# Tuning a minibinder against a CheW-like domain

The target is a CheW-like domain-containing protein from an unclassified member of candidate division NC10, and the sequence here may be just one domain of it. The site combines hydrophobic side chains on strands with neighboring loops rich in arginine.

Target sequence: MQRYLSFVVADLALAIPVDQVFEVAPVPPLTRIPRPARHIEGLATLRGKPLPVMDLRKRLGLVNPVMNRHTRMIVAWPGGRRELLGLIVDSVGEILAVGEAESPARIPASWVDEGLLIGAIEIQGRPVLLPDLVKIAECA

Starting minibinder, 69 residues: DPLRERAVSAIRQFLRENPAEESLFGLTAAEIDSEHEEYFSEMSERDIRGLADITEEATALGPDFYADR

The predicted pose of the binder on its target:
Amino acid sequence: MQRYLSFVVADLALAIPVDQVFEVAPVPPLTRIPRPARHIEGLATLRGKPLPVMDLRKRLGLVNPVMNRHTRMIVAWPGGRRELLGLIVDSVGEILAVGEAESPARIPASWVDEGLLIGAIEIQGRPVLLPDLVKIAECA
Amino acid sequence: DPLRERAVSAIRQFLRENPAEESLFGLTAAEIDSEHEEYFSEMSERDIRGLADITEEATALGPDFYADR
């Protein structure tokens, strides 16, 4: 049994393993810099350390996403690295328990870059996408 | 510009104290020592101040930031 934090980008439900999540917070004020690493929106701080922040919605292929009162930042370790990355998403949902018997699912939208996904699983009749945080965090 | 000088000093100190890092925020140690004017000309005062604040705090906390959790 593995636990996942669920979240939303546009009309898609996604999830990442809870052990890759450091915290969830509202999107903080960002410091913008020139020559950002690929897909980085800006910098924030987390307990005094620089935190690069990426708009995961744009990274996955969504054009012109908007901020609202539900928008959240998920702070995660991509691939279990020590380096933290902030990921802006449209909303954050509940913790899901995922057993090994869960069925594979089709990806329901054509706009998403499937190369950034591990795959999708079906939970309670609904597809949940599993992003590949290592590939998502790649700068080159 | 005192604000730019503050940010430059902060980045320079971070890179000197963290020699394994080749650059910080897209600036190399060589660039911070000699040719950083165009880098900062693209930034607002708010963003330059934010960068200085972030960098100074990171230097003060040192390399064991993640050990505090």

At the start, binder helices 2 and 3 meet the target's I33–R35 loop, while helices 2 and 4 share its L43 and P50. Each mutant is compared with the parent sequence, meaning the best design so far, and every replacement is in the binder. All structures and binding outcomes here come from computation, not experiment.

1. Does Y39W+R69Q impair binding to the target? No, predicted binding is left intact. In helix 3, the larger tryptophan keeps tyrosine's contact with target P34 and also reaches I33. Position 69, at the binder's tip, only grazes the target either way. The salt bridge to target R35 passes from binder E31 to E35. These exchanges bring no net gain, and neither replacement is kept.

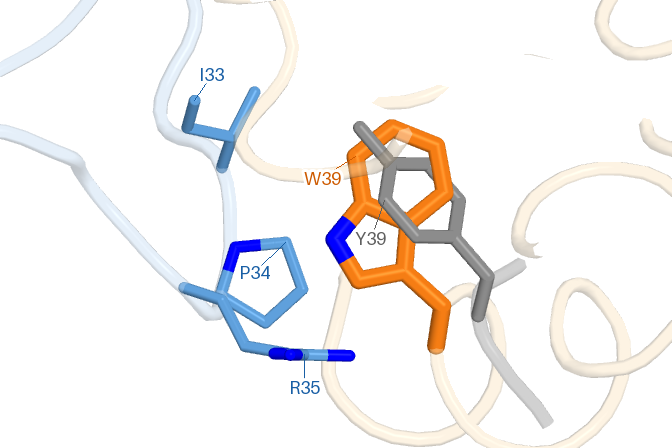
Y39W beside target I33, P34 and R35, with the old side chain gray, the new one orange and target residues blue. The close-ups each come from a single predicted structure, whose polar contacts are dashed; only those that persist from model to model count as bonds in the text.

2. What does E57I do to affinity for the target? It leaves modelled affinity about where it was. Glutamate and isoleucine both rest against target G48 from helix 4, suggesting that this contact needs no charge. Binder F14 and L24 gain contact with target P50, and F25 leaves target I33. The parent sequence stays.

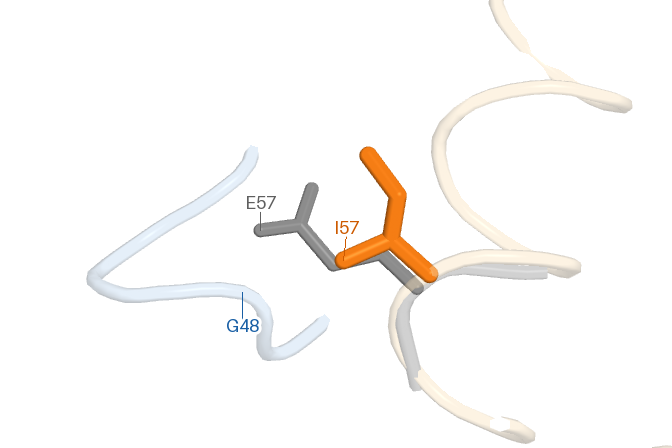
E57I next to target G48.

3. Can you tell what I54H does to affinity? It lowers predicted affinity. I54, in helix 4, lies against target L43 and P50, whereas the histidine mutant cannot be placed with confidence. A polar ring probably suits this greasy patch less well than a branched hydrocarbon does, and isoleucine is retained.

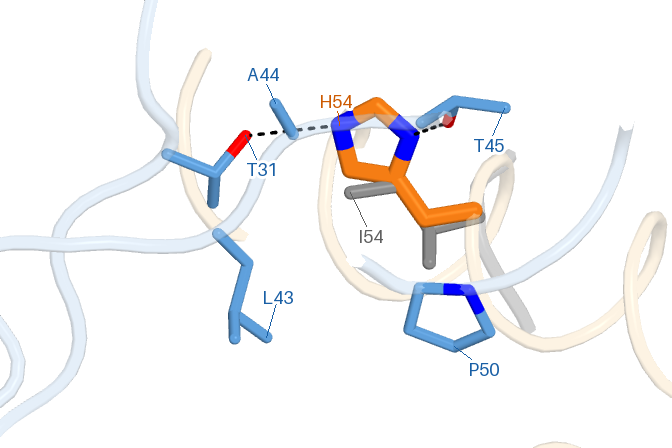
I54H with target T31, L43, A44, T45 and P50.

4. Is the L61H mutant an improvement over the parent sequence? No, its computed binding is on par. Histidine preserves this helix 4 position's contact with target G48 and adds R47, while binder E31 loses its salt bridge to target R35. This spot seems to tolerate a polar ring, but the replacement is not carried forward.

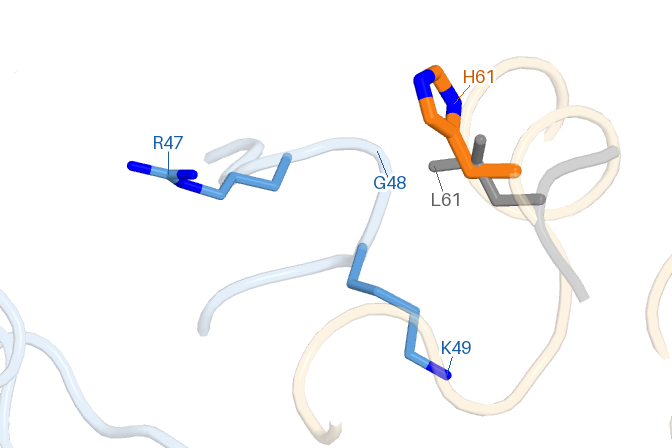
L61H alongside target R47, G48 and K49.

5. Does A29L leave binding intact? Yes, and it is predicted to improve it. Neither side chain at this helix 2 position steadily touches the target. Elsewhere, binder F14 gains target P50 and binder L24 gains P50 and P52, while binder F25 leaves target I33 and L43. The same gains came with E57I to no benefit, so they hardly explain the result. Leucine may instead support the binder's own fold. A29L joins the parent sequence.

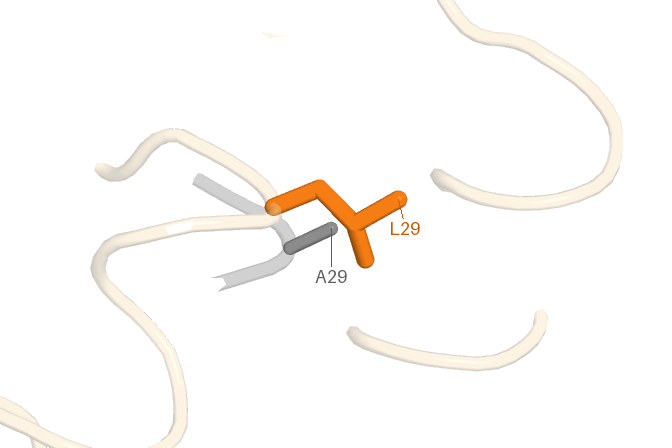
A29L, with no target residue near enough to draw.

6. Should we expect D47A+L51V to boost binding? No, expect a steep decline. In helix 4, D47 lies against target R32 and hydrogen bonds to its backbone, and L51 touches target I33. The mutant has no reliable pose. Alanine's side chain cannot make that bond and valine has less reach than leucine, so either could be responsible. Both are dropped.

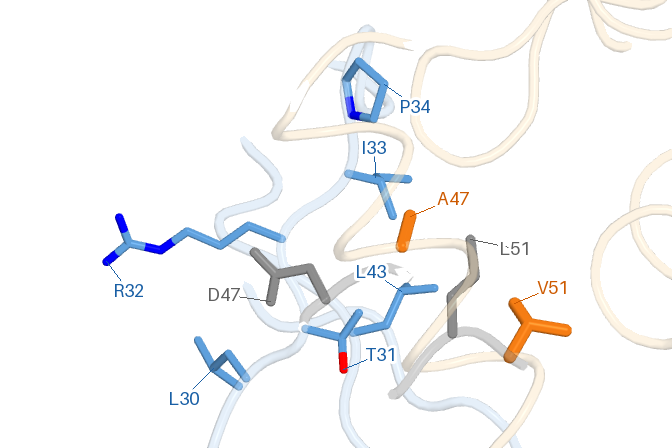
D47A+L51V laid onto the parent's pose, with target L30 through P34 and L43.

7. Does R46F impair binding? Yes, predicted binding is severely impaired. R46, in helix 4, only brushes target P29 and L30, yet the mutant yields no trustworthy complex. Such light contact does not explain the loss, though arginine may matter within the binder itself. R46 stays.

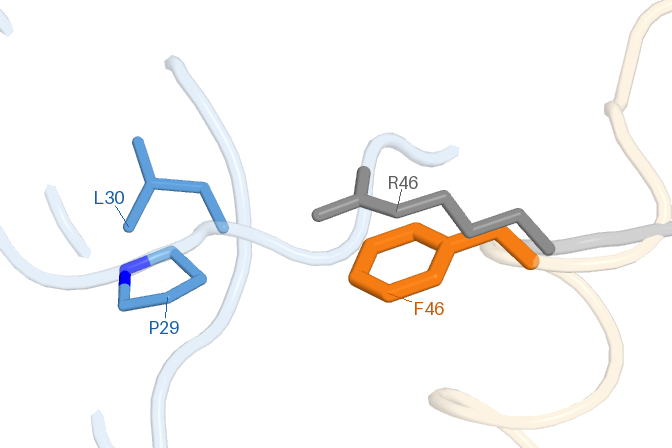
R46F near target P29 and L30.

8. What does I11M+E57I do to affinity? It reduces computed affinity. Position 11, in helix 1, has no steady target contact before or after, and position 57 still meets target G48. Binder M43 loses target I33, although binder L24 and R69 gain contacts. E57I alone was neutral in an earlier parent, which casts suspicion on I11M without isolating it. The pair is discarded.

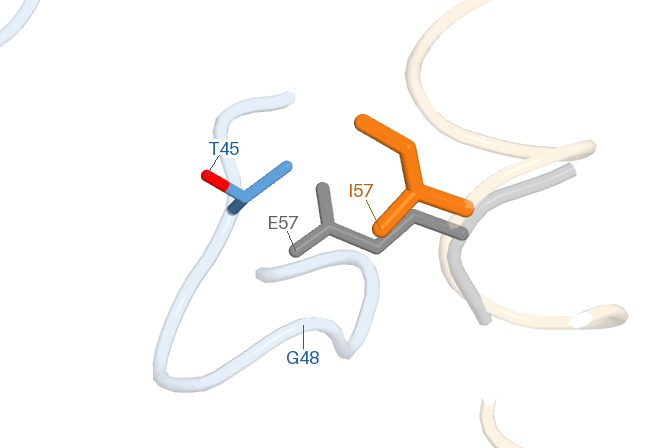
E57I with target T45 and G48.

9. Can you tell what A20N does to affinity? It leaves predicted affinity essentially unchanged. Neither alanine nor asparagine in this binder loop makes lasting contact with the target, which may be why the added polarity matters little. The parent sequence keeps A20.

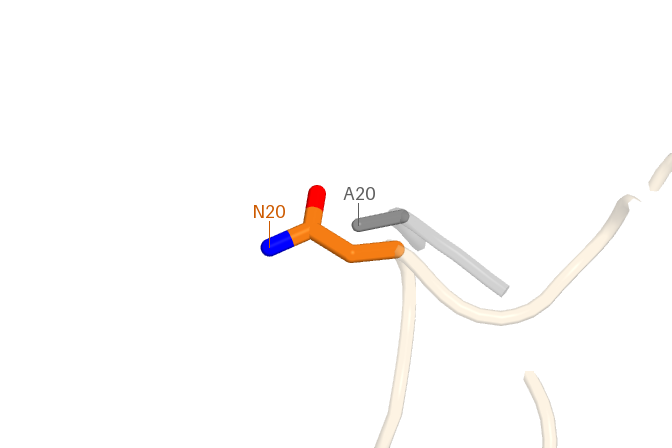
A20N, with no target residue within drawing range.

10. Is G26A+G50V+E57L an improvement over the parent sequence? No, it is modelled as a big step backward. G26 in helix 2 skims target I33 and R35, while G50 in helix 4 skims target T31 and E57 meets target G48. No dependable pose emerges for the mutant. The glycines may allow a close approach that side chains would block, but the three effects cannot be separated. None of the replacements is kept.

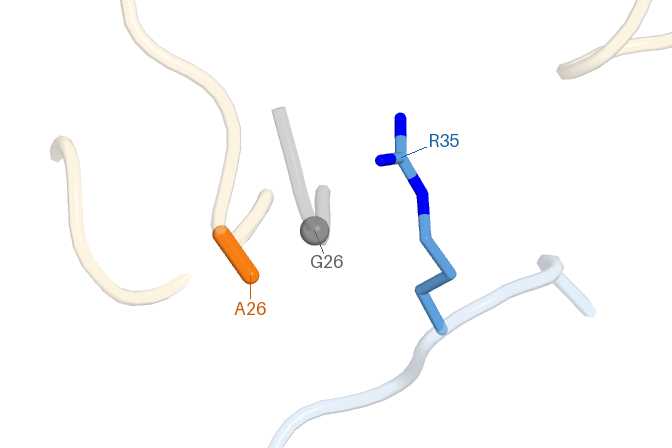
G26A laid onto the parent's pose, beside target R35.

11. Does E35Y leave binding intact? No, it is predicted to impair binding badly. Binder E35 sits in a loop and forms a salt bridge with target R35. With tyrosine there, the binder's placement becomes uncertain, plausibly because a bulky neutral ring cannot supply the complementary charge. Glutamate remains.

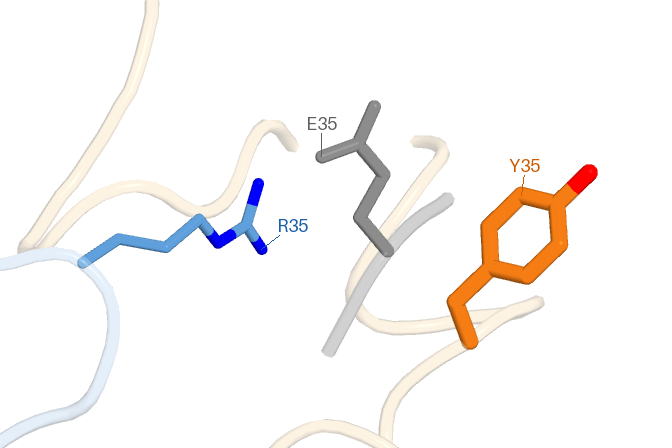
Binder replacement E35Y and target R35.

12. Should we expect H36S+F40L+F65M to boost binding? Yes, a boost is predicted. Positions 36 and 40, in helix 3, have no steady target contact in either version. In the binder's tail, flexible methionine takes over phenylalanine's contact with target K49, and elsewhere binder F25 regains target L43. Smaller side chains may let the helices settle differently, though no single replacement can take the credit. All three are carried forward.

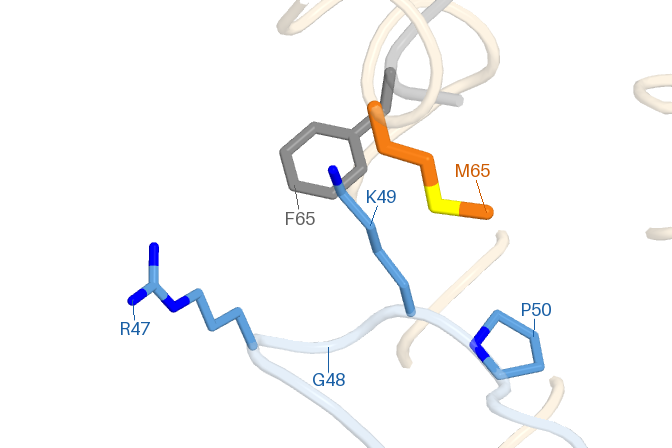
F65M with target R47, G48, K49 and P50.

13. Does D68Y impair binding? Yes, computed binding is impaired. D68, in the tail, has no steady partner, whereas tyrosine touches target F22, L46, K49 and L84 and hydrogen bonds to the P50 backbone. Meanwhile, binder F14 and L24 leave target P50, and binder A58 loses its backbone bond to target G48. Accommodating the ring may cost more across the interface than it earns locally. D68 stays.

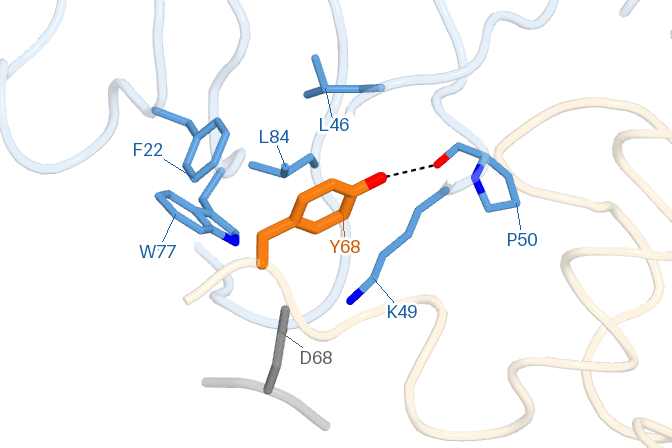
D68Y among target F22, L46, K49, P50, W77 and L84, with the old binder laid onto the new pose.

14. What does L24T do to affinity? It reduces predicted affinity. From helix 2, leucine spans target L43, P50 and P52, while threonine reaches only L43. The shorter, more polar side chain apparently covers too little of this hydrophobic surface, and leucine is retained.

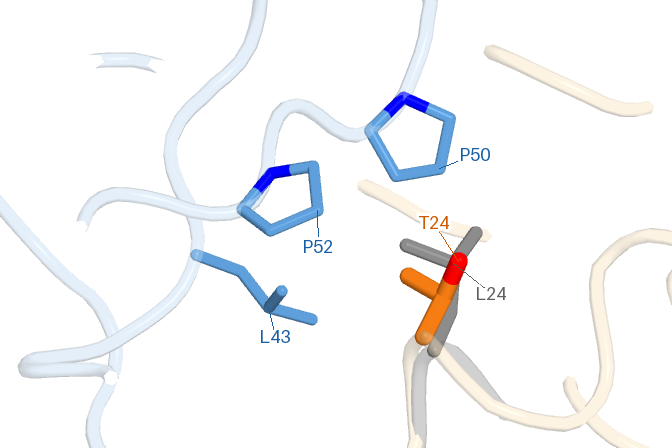
L24T beside target L43, P50 and P52.

15. Can you tell what F25R does to affinity? It lowers modelled affinity sharply. F25, also in helix 2, rests on target L43, and the arginine mutant finds no convincing pose. A positive charge is probably unwelcome against a hydrophobic residue on an arginine-rich face. The parent sequence stands.

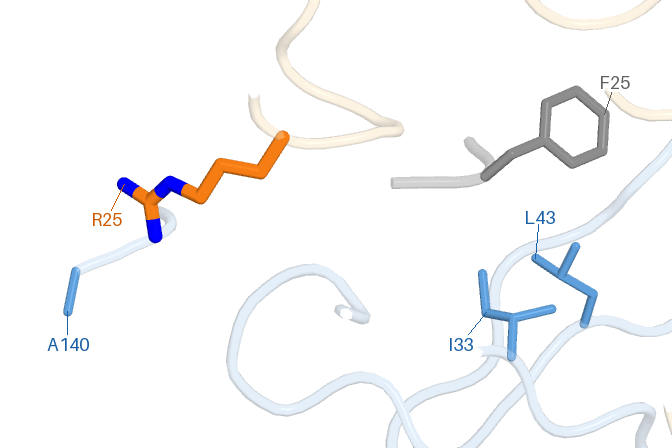
F25R laid onto the parent's pose, with target I33, L43 and A140.

16. Is the T59I mutant an improvement over the parent sequence? Yes, it is a predicted improvement. Neither residue at this helix 4 position steadily contacts the target, and binder A58 even loses its backbone bond to target G48, so the contacts offer no explanation. Isoleucine might suit the helix or the binder's interior better. T59I is adopted.

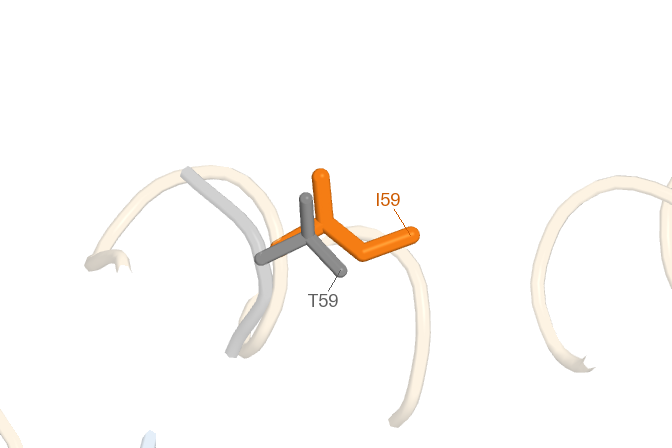
T59I, with no target residue close enough to show.

17. Does A58L+L61F leave binding intact? No, predicted binding suffers greatly. In helix 4, position 58 adds target L43 to its P50 contact, and position 61 moves from target G48 to K49 and P50. The whole binder shifts, with its F14 leaving target P50 and its L24 trading P50 and P52 for L43. The combined bulk may push it into a poorer fit. Neither replacement is kept.

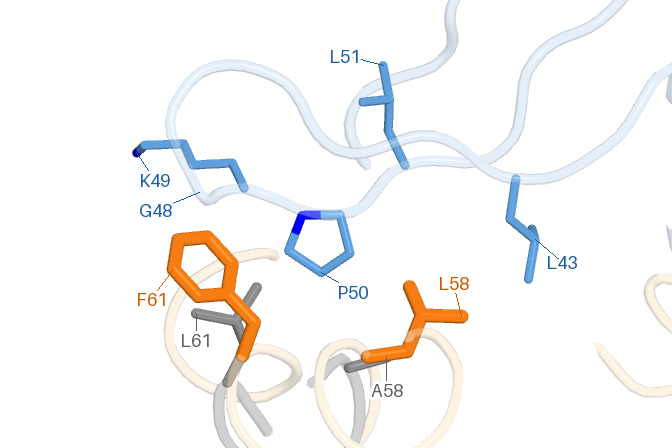
A58L+L61F with target L43 and G48 through L51, the old binder laid onto the new pose.

18. Should we expect E21P+D64R to boost binding? Yes, the prediction is a boost. Both positions lie in binder loops. E21 sits near the like-charged target E83, and proline removes that charge without making a steady contact. D64 has no regular partner, and arginine only grazes target K49. The pose changes: the backbones of binder E22 and L24 now hydrogen bond to target R81 and E83, respectively, and L24 swaps target P50 for I40. Relief of repulsion is a plausible cause, although neither replacement is tested alone. Both are kept.

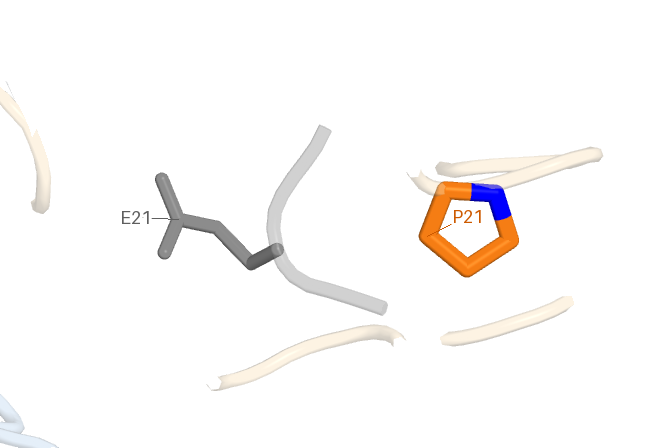
E21P with the old binder laid onto the new pose and no target residue near enough to draw.

The best design overall carries E21P+A29L+H36S+F40L+T59I+D64R+F65M. It is predicted to bind far better than the starting design, and its interface is modelled with confidence.

Final sequence: DPLRERAVSAIRQFLRENPAPESLFGLTLAEIDSESEEYLSEMSERDIRGLADITEEAIALGPRMYADR

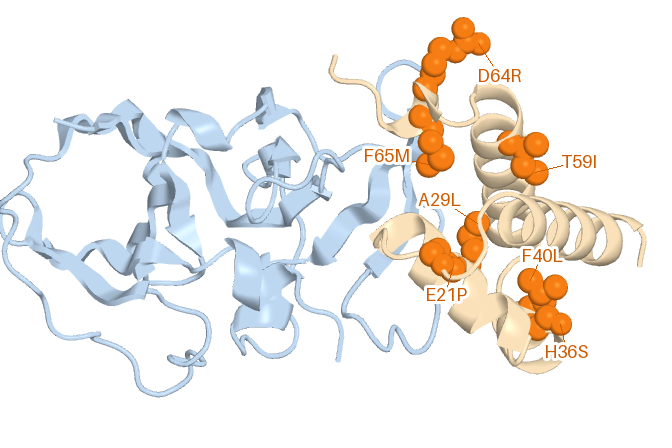
The final complex, with the target pale blue, the binder pale orange and side chains that differ from the start as orange spheres.

What does this target want from a binder? The predictions favor hydrophobic side chains at binder positions 24, 25 and 54. In the final complex, L24 covers target I40, P52 and L85, while F25 and I54 share target L43 and P50. Around that patch, they favor acidic residues facing the target's arginine-rich loop. Binder E35 and E42 pair with target R35, binder E31 pairs with target R38, and binder D47 bonds to the backbone of target R32. Of these, only E35 is tested alone. An aromatic residue at binder position 39 covers target I33 and P34.

The predictions also reward changes away from direct contact, namely leucine at binder position 29 and isoleucine at 59, and they hint that acid is best kept away from target E83. They disfavor polar or charged replacements at 24, 25 and 54, and aromatic ones at 35, 46 and 68. Added bulk at 26, 50, 58 and 61, or trimming at 47 and 51, also looks risky, though that evidence comes only from combined replacements.